Client: The target is the dual-specificity RNA pseudouridine synthase RluA: MIAPLYRDDWLLVVNKPAGLLSVPGRGEDKQDCLSSRVQEKFPDALIVHRLDMATSGLLVFARGIEMQRQLSAMFHNREVSKRYVAIVAGKLQPDEGEINLSIGADWNERPLRKIDEATGKPSLTRYRVLSREADTTRVELEPVTGRTHQLRVHMRAIGHPILGDALYGEVASAPRLLLHAQSLSFVHPVSKVSASFVCPAPF

The starting minibinder is: QVSPEELRELIDALESYAKQGNDESSDFFFGGKKYSPESFYELLKQIFSKLGNDLLAEFDDEEDLYDYIGLFIDTLKQYLEENQ

Modelled complex:
Amino acid sequence: MIAPLYRDDWLLVVNKPAGLLSVPGRGEDKQDCLSSRVQEKFPDALIVHRLDMATSGLLVFARGIEMQRQLSAMFHNREVSKRYVAIVAGKLQPDEGEINLSIGADWNERPLRKIDEATGKPSLTRYRVLSREADTTRVELEPVTGRTHQLRVHMRAIGHPILGDALYGEVASAPRLLLHAQSLSFVHPVSKVSASFVCPAPF
Amino acid sequence: QVSPEELRELIDALESYAKQGNDESSDFFFGGKKYSPESFYELLKQIFSKLGNDLLAEFDDEEDLYDYIGLFIDTLKQYLEENQ
Repeated sequence: MIAPLYRDDWLLVVNKPAGLLSVPGRGEDKQDCLSSRVQEKFPDALIVHRLDMATSGLLVFARGIEMQRQLSAMFHNREVSKRYVAIVAGKLQPDEGEINLSIGADWNERPLRKIDEATGKPSLTRYRVLSREADTTRVELEPVTGRTHQLRVHMRAIGHPILGDALYGEVASAPRLLLHAQSLSFVHPVSKVSASFVCPAPF
Repeated sequence: QVSPEELRELIDALESYAKQGNDESSDFFFGGKKYSPESFYELLKQIFSKLGNDLLAEFDDEEDLYDYIGLFIDTLKQYLEENQ
């Protein structure tokens, strides 16, 4: 049972645990997921954006199709501010930066994604260093675009893979992927009041 | 626009595909025609555009169809329920 951090008649905000699919996939072994658990209490709940299975943190659910339409448009129009926290390998420099590298599917290595400037889709991540340790950096990440695996592929591409990444890094470097969707903010589509949600990383 | 019968048939195609497990080369069957994953994904994008729903605008390609098939099924089912 997933209890929402916030609920009203139009939307829910929940904290997805690492290792749980956001939605059902193909096959009988991929039916336990966040959306199914939320739908046990809120049958009208619909996802409007997604997190990787290994990623933890905040997700917004629309309640009903009209609200899904509105929220999906807000995500598409970049009207939702999103911030992630990650711990990455090495000492990331400089303190702030942008990663503007196109991402495409790696059809020879499914389900991986790769940097692909020739045929990939424009992808932009902004980062800000929060702190540094001897061999790691804690970083805030803003996915300006929302490509599949974007934060993981981009951090790998600049030489600082996220710790615990089974696809793009050293899986043994941490007991889980150290990537967490820490905050979301947007103007509530019905009340028109600014809403901000924070769930600190469990790492 | 999109009729209830088209919605039912789309849902049936997606559910049939979802039951097949990990074979991502399987085809979709819709409207008496066979579709590759790529061509069915393009059809699905057209349908969502007709419904005025930007959900698929944020998805990259048909690889995302494999991972998020349950989301599309759930969304289409709610459209069907609202049109009855």

Consultant: Every structure and binding change here comes from computational prediction, not from laboratory measurement.

Client: With the starting design as the reference, which way does predicted affinity move with Phe59 to His and Asp61 to Gln?

Consultant: In a binder loop, Phe59 rests against target Arg50, while Asp61 touches target Trp107 and forms a salt bridge with Arg113. Predicted affinity moves downward. The candidate has no reliable pose, so I can only infer that losing the phenyl ring, the negative charge or both hurts beside these arginines.

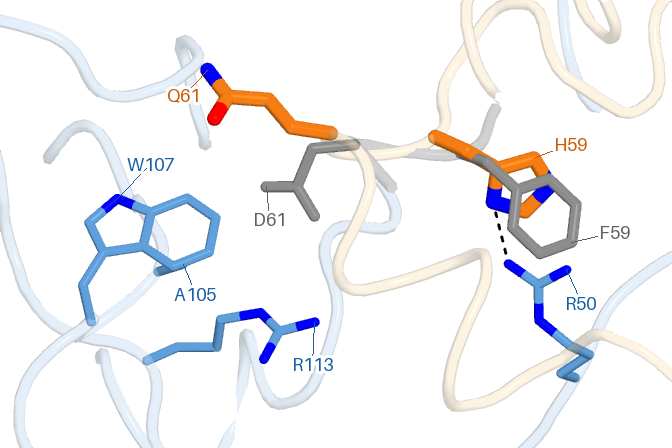
Phe59 to His and Asp61 to Gln, with old side chains gray, new ones orange, and target Arg50, Trp107 and Arg113 blue. Here and below, any dashes link polar atoms that lie close in one sampled model; the description keeps to bonds found in a majority of the models.

Client: What would you expect from Tyr17 to Gln and Asp74 to Leu?

Consultant: Tyr17, in helix 1, holds target Arg26 through packing and a backbone hydrogen bond. Asp74, in helix 4, hydrogen-bonds to target Gln39. I expect essentially no change in binding. Gln17 keeps the backbone bond and adds a side-chain one, while Leu74 lies against target Pro24. These may offset the losses, which include binder Asp64's salt bridge to target Arg50.

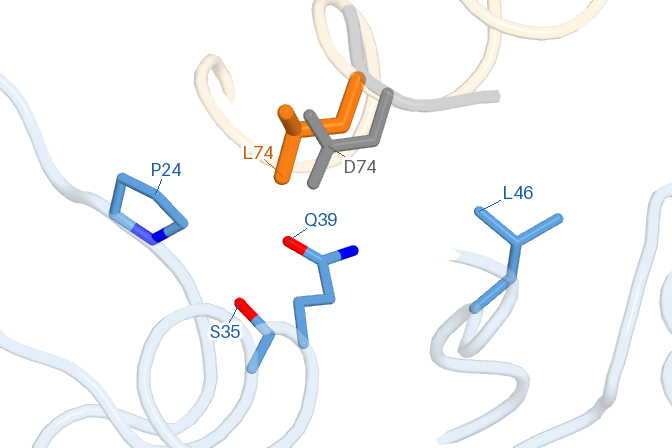
Asp74 to Leu, with target Pro24, Ser35, Gln39 and Leu46.

Client: Is the candidate with Glu63 to Leu and Leu71 to Asn predicted to bind more strongly?

Consultant: Both sit in helix 4. Glu63 touches target Trp107 and Arg113 and pairs with Arg110; Leu71 meets target Val23 and Ile47. No, it is predicted to bind about as well. Both replacements keep those neighbours, and Leu63 adds target Ala105, so packing may make up for the missing salt bridge.

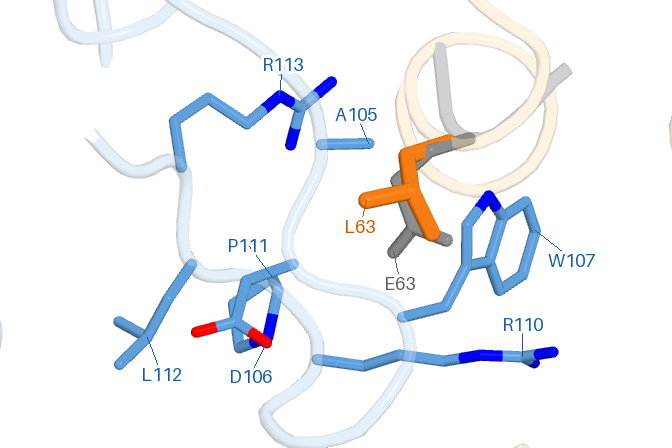
Glu63 to Leu, with target Ala105, Trp107, Arg110 and Arg113.

Client: Where does computed affinity go with Asp23 to Trp and Glu24 to Leu?

Consultant: In this binder loop, Asp23 makes a backbone hydrogen bond to target Arg26, and Glu24 grazes target Arg26 and Arg110. Computed affinity stays about level. The pose changes, leaving Trp23 without a consistent partner and Leu24 just within reach of Arg26. The contacts don't explain why this costs so little.

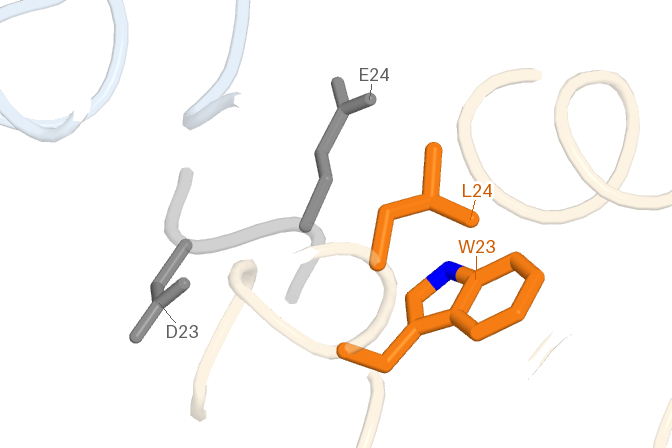
Asp23 to Trp and Glu24 to Leu, with the old binder laid onto the new pose and no target residue close enough to draw.

Client: What should Leu55 to Met and Asp60 to Glu do, if anything?

Consultant: Leu55, in helix 3, contacts target Val48. Loop residue Asp60 forms salt bridges with target Arg113 and Arg147, plus hydrogen bonds with Lys121 and Thr148. The mutations are expected to weaken binding, and no dependable pose emerges. Glutamate keeps the charge, but its extra length may disrupt that network; methionine could also be responsible.

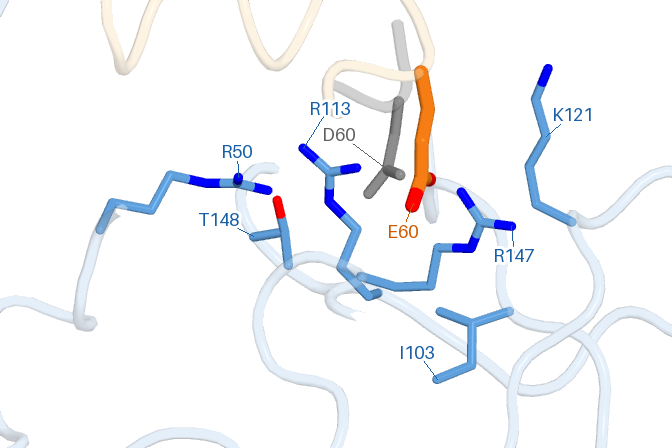
Asp60 to Glu, with target Arg113, Lys121, Arg147 and Thr148.

Client: Do Tyr17 to Val and Leu51 to Tyr make a stronger predicted binder?

Consultant: Tyr17 lies against target Arg26 and bonds to it through the backbone; Leu51, in helix 2, has a backbone bond to target Arg69. No, predicted binding is about the same. Both bonds survive, presumably because they need no particular side chain, and binder Ser26 gains a hydrogen bond to target Arg26.

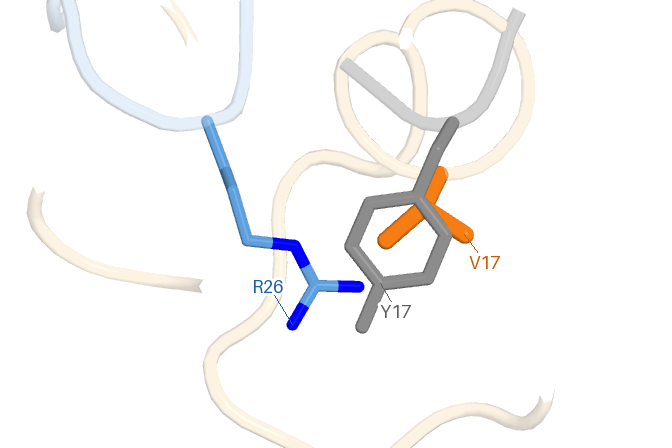
Tyr17 to Val, with target Arg26.

Client: Which direction does modelled affinity take with Tyr66 to Trp and Leu71 to Phe?

Consultant: From helix 4, Tyr66 leans on target Arg110, and Leu71 on target Val23 and Ile47. Modelled affinity stays put. Trp66 leaves Arg110 and only brushes target Arg26, while Phe71 keeps both hydrophobic partners, suggesting that this patch can accommodate a ring.

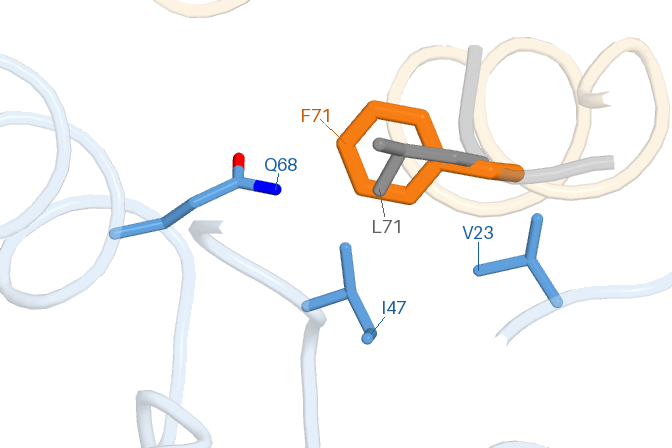
Leu71 to Phe, with target Val23, Ile47 and Gln68.

Client: Tell me what you expect from Gln20 to Glu and Ser26 to His.

Consultant: Binder Gln20, in helix 1, and loop residue Ser26 both only skim target Arg26. I expect little effect on binding. Glu20 remains marginal, His26 finds no stable contact, and binder Asp64 loses its bridge to target Arg50. The added acid probably engages Arg26 too loosely to help.

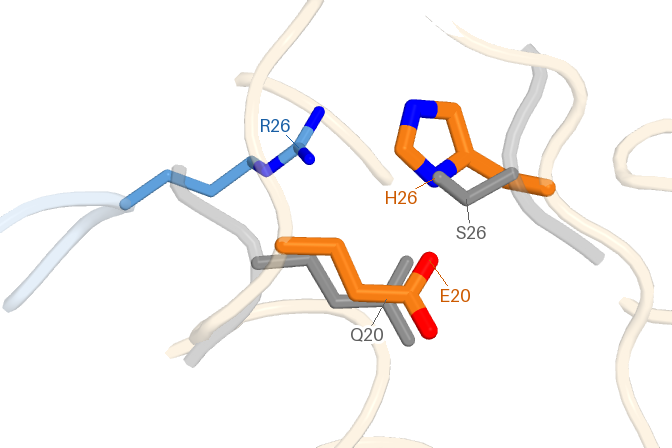
Gln20 to Glu and Ser26 to His, with target Arg26.

Client: Is predicted binding stronger with Gly52 to Trp and Asp64 to Gln?

Consultant: Loop residue Gly52 hardly reaches target Arg69. Asp64, in helix 4, bridges target Arg50 and Arg113 and hydrogen-bonds to Thr148. No, it is predicted to be far weaker, with no trustworthy pose. Neutralizing an acid between arginines could be costly, as could replacing a flexible glycine with a bulky ring.

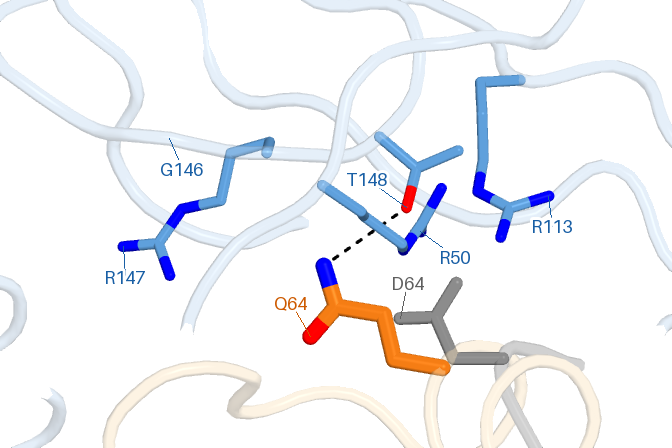
Asp64 to Gln, with target Arg50, Arg113, Arg147 and Thr148.

Client: How does predicted affinity shift with Gln20 to Phe and Leu55 to Asp?

Consultant: Gln20 is at the fringe of target Arg26, and Leu55 sits against target Val48. The predicted shift is downward, and the new contacts are uncertain. A charge beside hydrophobic Val48 is a plausible cause, though Phe20 may contribute.

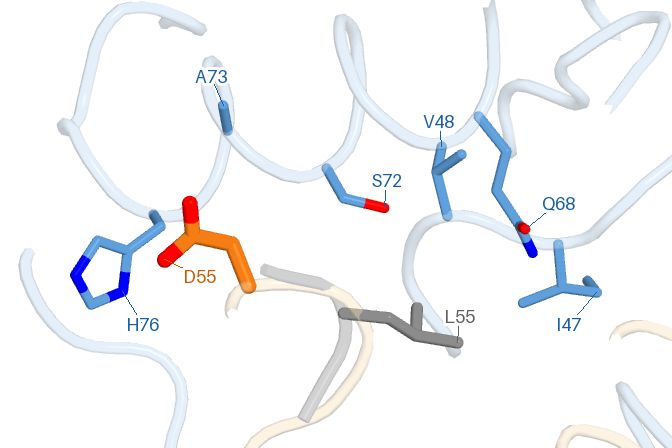
Leu55 to Asp, with target Ile47, Val48, Gln68 and Ser72.

Client: What would Leu51 to Arg and Asn53 to Thr be expected to do?

Consultant: Leu51 has its backbone bond to target Arg69, and Asn53, in the following loop, hydrogen-bonds to target Gln68. They are expected to weaken binding greatly, and the binder cannot be placed with confidence. Arg51 might repel Arg69, or the shorter, branched threonine might fail to reach Gln68.

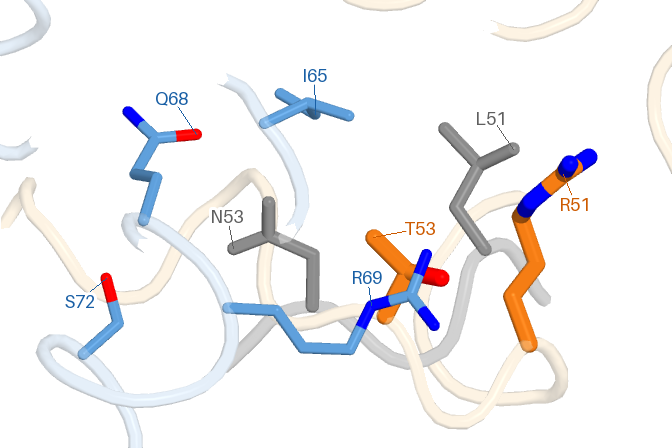
Leu51 to Arg and Asn53 to Thr, laid onto the earlier design's pose, with target Ile65, Gln68, Arg69 and Ser72.

Client: Is the candidate with Glu58 to Val and Gly70 to Pro modelled as stronger?

Consultant: Glu58, in helix 3, lightly touches target Arg50, Phe75, His76 and Gly146. Gly70, in helix 4, shares a backbone hydrogen bond with target Pro24. No, modelled binding is similar. Proline lacks the amide hydrogen to donate but packs against Pro24, and Val58 meets target Ser72. New packing may balance the losses, including binder Asp60's bonds to target Thr148.

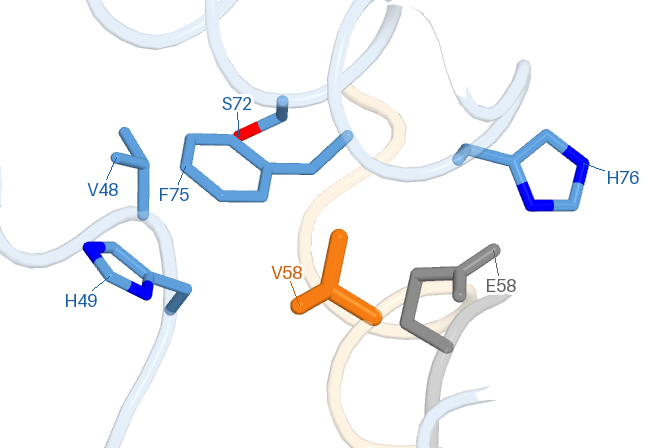
Glu58 to Val, with target Val48, His49, Ser72, Phe75 and His76.

Client: Which way does computed affinity move with Glu58 to Ile and Phe59 to Ala?

Consultant: Glu58 has only those glancing contacts, while Phe59 rests on target Arg50. Computed affinity holds about steady. Ala59 has no lasting contact, but Ile58 reaches target His49. Either the ring is dispensable or the isoleucine compensates.

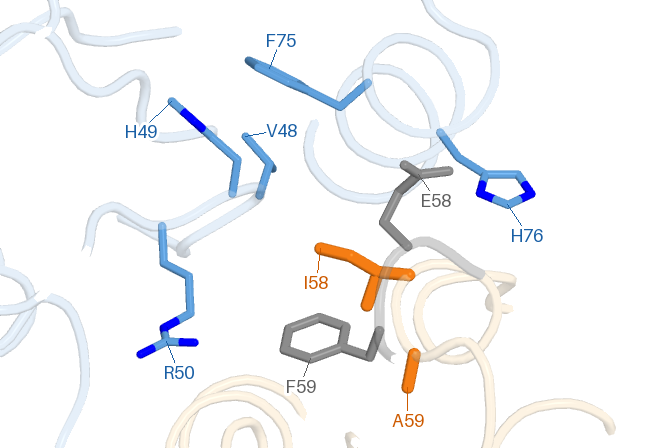
Glu58 to Ile and Phe59 to Ala, with target Val48, His49 and Arg50.

Client: What effect do you expect from Glu24 to Lys and Tyr79 to Met?

Consultant: Loop residue Glu24 grazes target Arg26 and Arg110, and Tyr79, in helix 4, contacts target Ile65. I expect stronger binding, so this candidate becomes the reference. Met79 stays on Ile65, and Lys24 packs against Arg110 despite their like charges. Lysine's long hydrocarbon stem may help, but the contacts don't clearly explain the gain or assign it to either mutation.

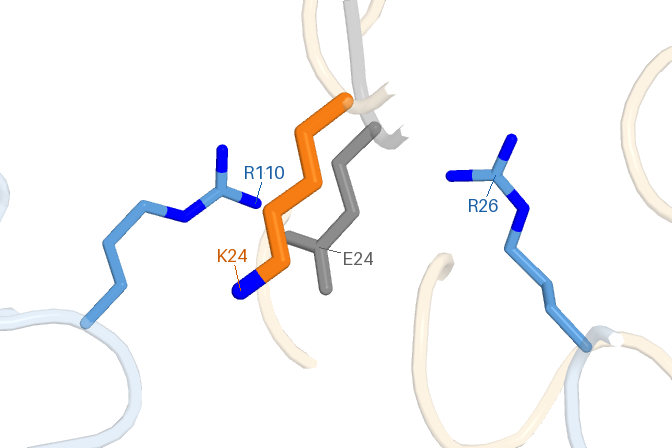
Glu24 to Lys, with target Arg26 and Arg110.

Client: Do Asp60 to Ser and Gly70 to Pro give stronger predicted binding?

Consultant: In the new reference, Asp60 pairs with target Arg147 and bonds to Lys121 and Thr148, while Gly70 bonds to target Pro24. No, predicted binding is weaker. Ser60 only skims Lys121, and Pro70 scarcely meets target Pro24 and Gly25, although binder Asp61 picks up Lys121 and Thr148. Pro70 is tolerated in an earlier pairing, so losing Asp60 seems the likelier cause.

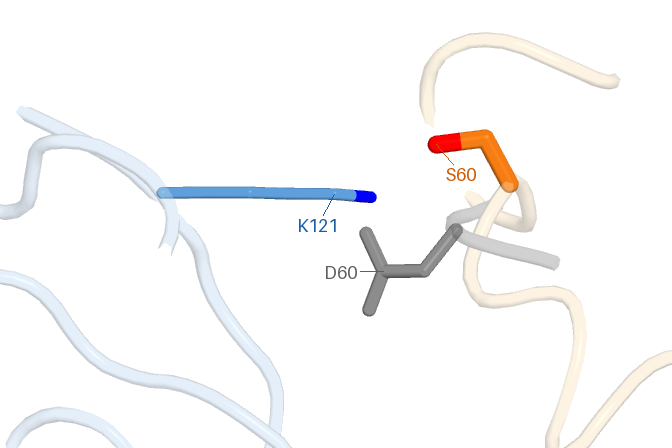
Asp60 to Ser, with the old binder laid onto the new pose and target Lys121 drawn.

Client: Where does predicted affinity move with Leu71 to Ala and Met79 to Tyr?

Consultant: Leu71 lies on target Val23 and Ile47, and Met79 on target Ile65. Predicted affinity moves sharply upward, making this the reference. Ala71 and the restored Tyr79 keep those partners. Binder Gly52 gains a backbone bond to target Arg69, Asn53 packs against that arginine, and Leu55 reaches target Ile47. The smaller alanine may let this region settle closer, though neither mutation is tested alone.

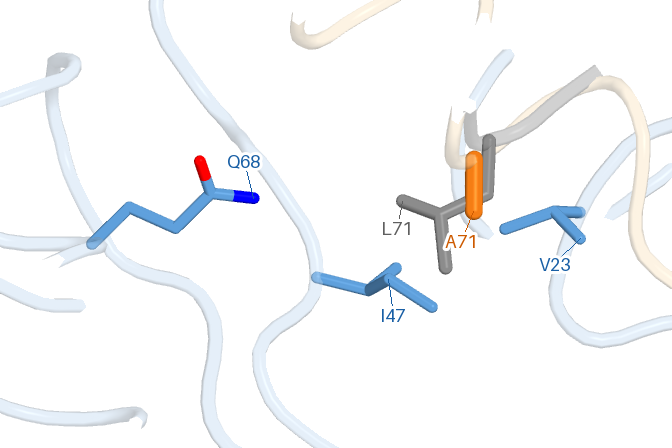
Leu71 to Ala, with target Val23, Ile47 and Gln68.

Client: What do you expect Asn53 to Leu and Glu58 to Val to do?

Consultant: Asn53 bonds to target Gln68 and touches Arg69; Glu58 now has a backbone bond to target Arg50. I expect weaker binding. Leu53 moves to target Ile65 and Val58 to target Val48 and His49, while binder Asp54 and Leu55 lose packing. Val58 is tolerated in an earlier pairing, so I suspect the missing Asn53 amide, whose hydrogen bond leucine cannot replace.

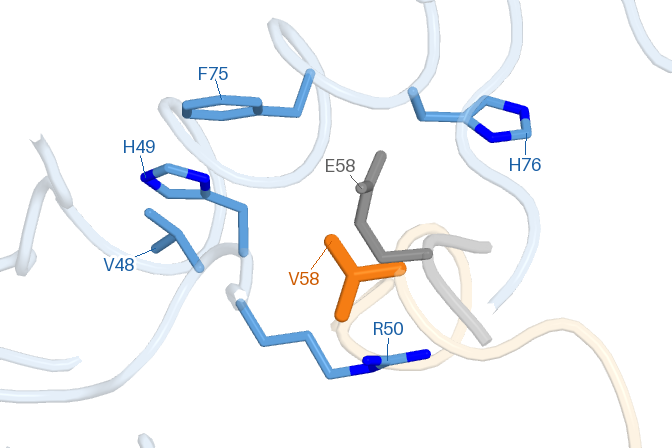
Glu58 to Val, with target Val48, His49, Arg50, Phe75 and His76.

Client: Which design is best overall?

Consultant: The current reference, which is predicted to bind far better than the start and has a confidently modelled interface. It carries just Glu24 to Lys and Leu71 to Ala: QVSPEELRELIDALESYAKQGNDKSSDFFFGGKKYSPESFYELLKQIFSKLGNDLLAEFDDEEDLYDYIGAFIDTLKQYLEENQ

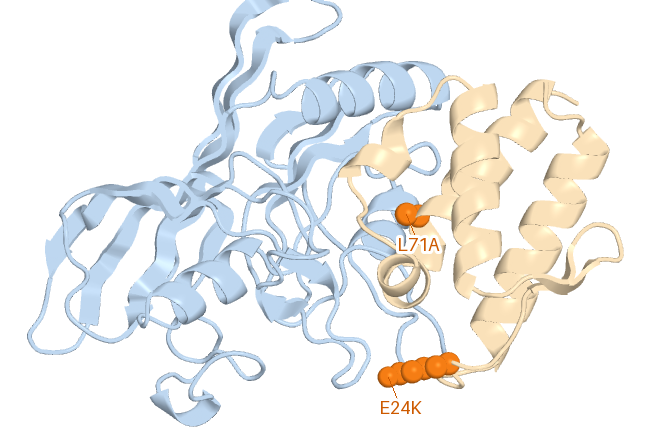
The final complex, with the target pale blue, the binder pale orange, and the changed side chains, Lys24 and Ala71, as orange spheres.

Client: What does this target want from a binder?

Consultant: The predictions favor aspartates at binder positions 60, 61 and 64, facing the basic patch of target Arg50, Arg113 and Arg147. They also favor a flexible Gly52, the Asn53 amide for target Gln68, and hydrophobic Leu55 against target Ile47 and Val48. The best combination has a small Ala71 on target Val23 and Ile47, Lys24 beside target Arg110, and Tyr79 on target Ile65. Binder positions 17, 63, 66 and 74 appear more forgiving.

The predictions argue against neutralizing those aspartates, lengthening Asp60, replacing Asn53, or placing arginine at 51, bulk at 52 or an acid at 55. Because the mutations come in pairs, each single-position preference remains an inference.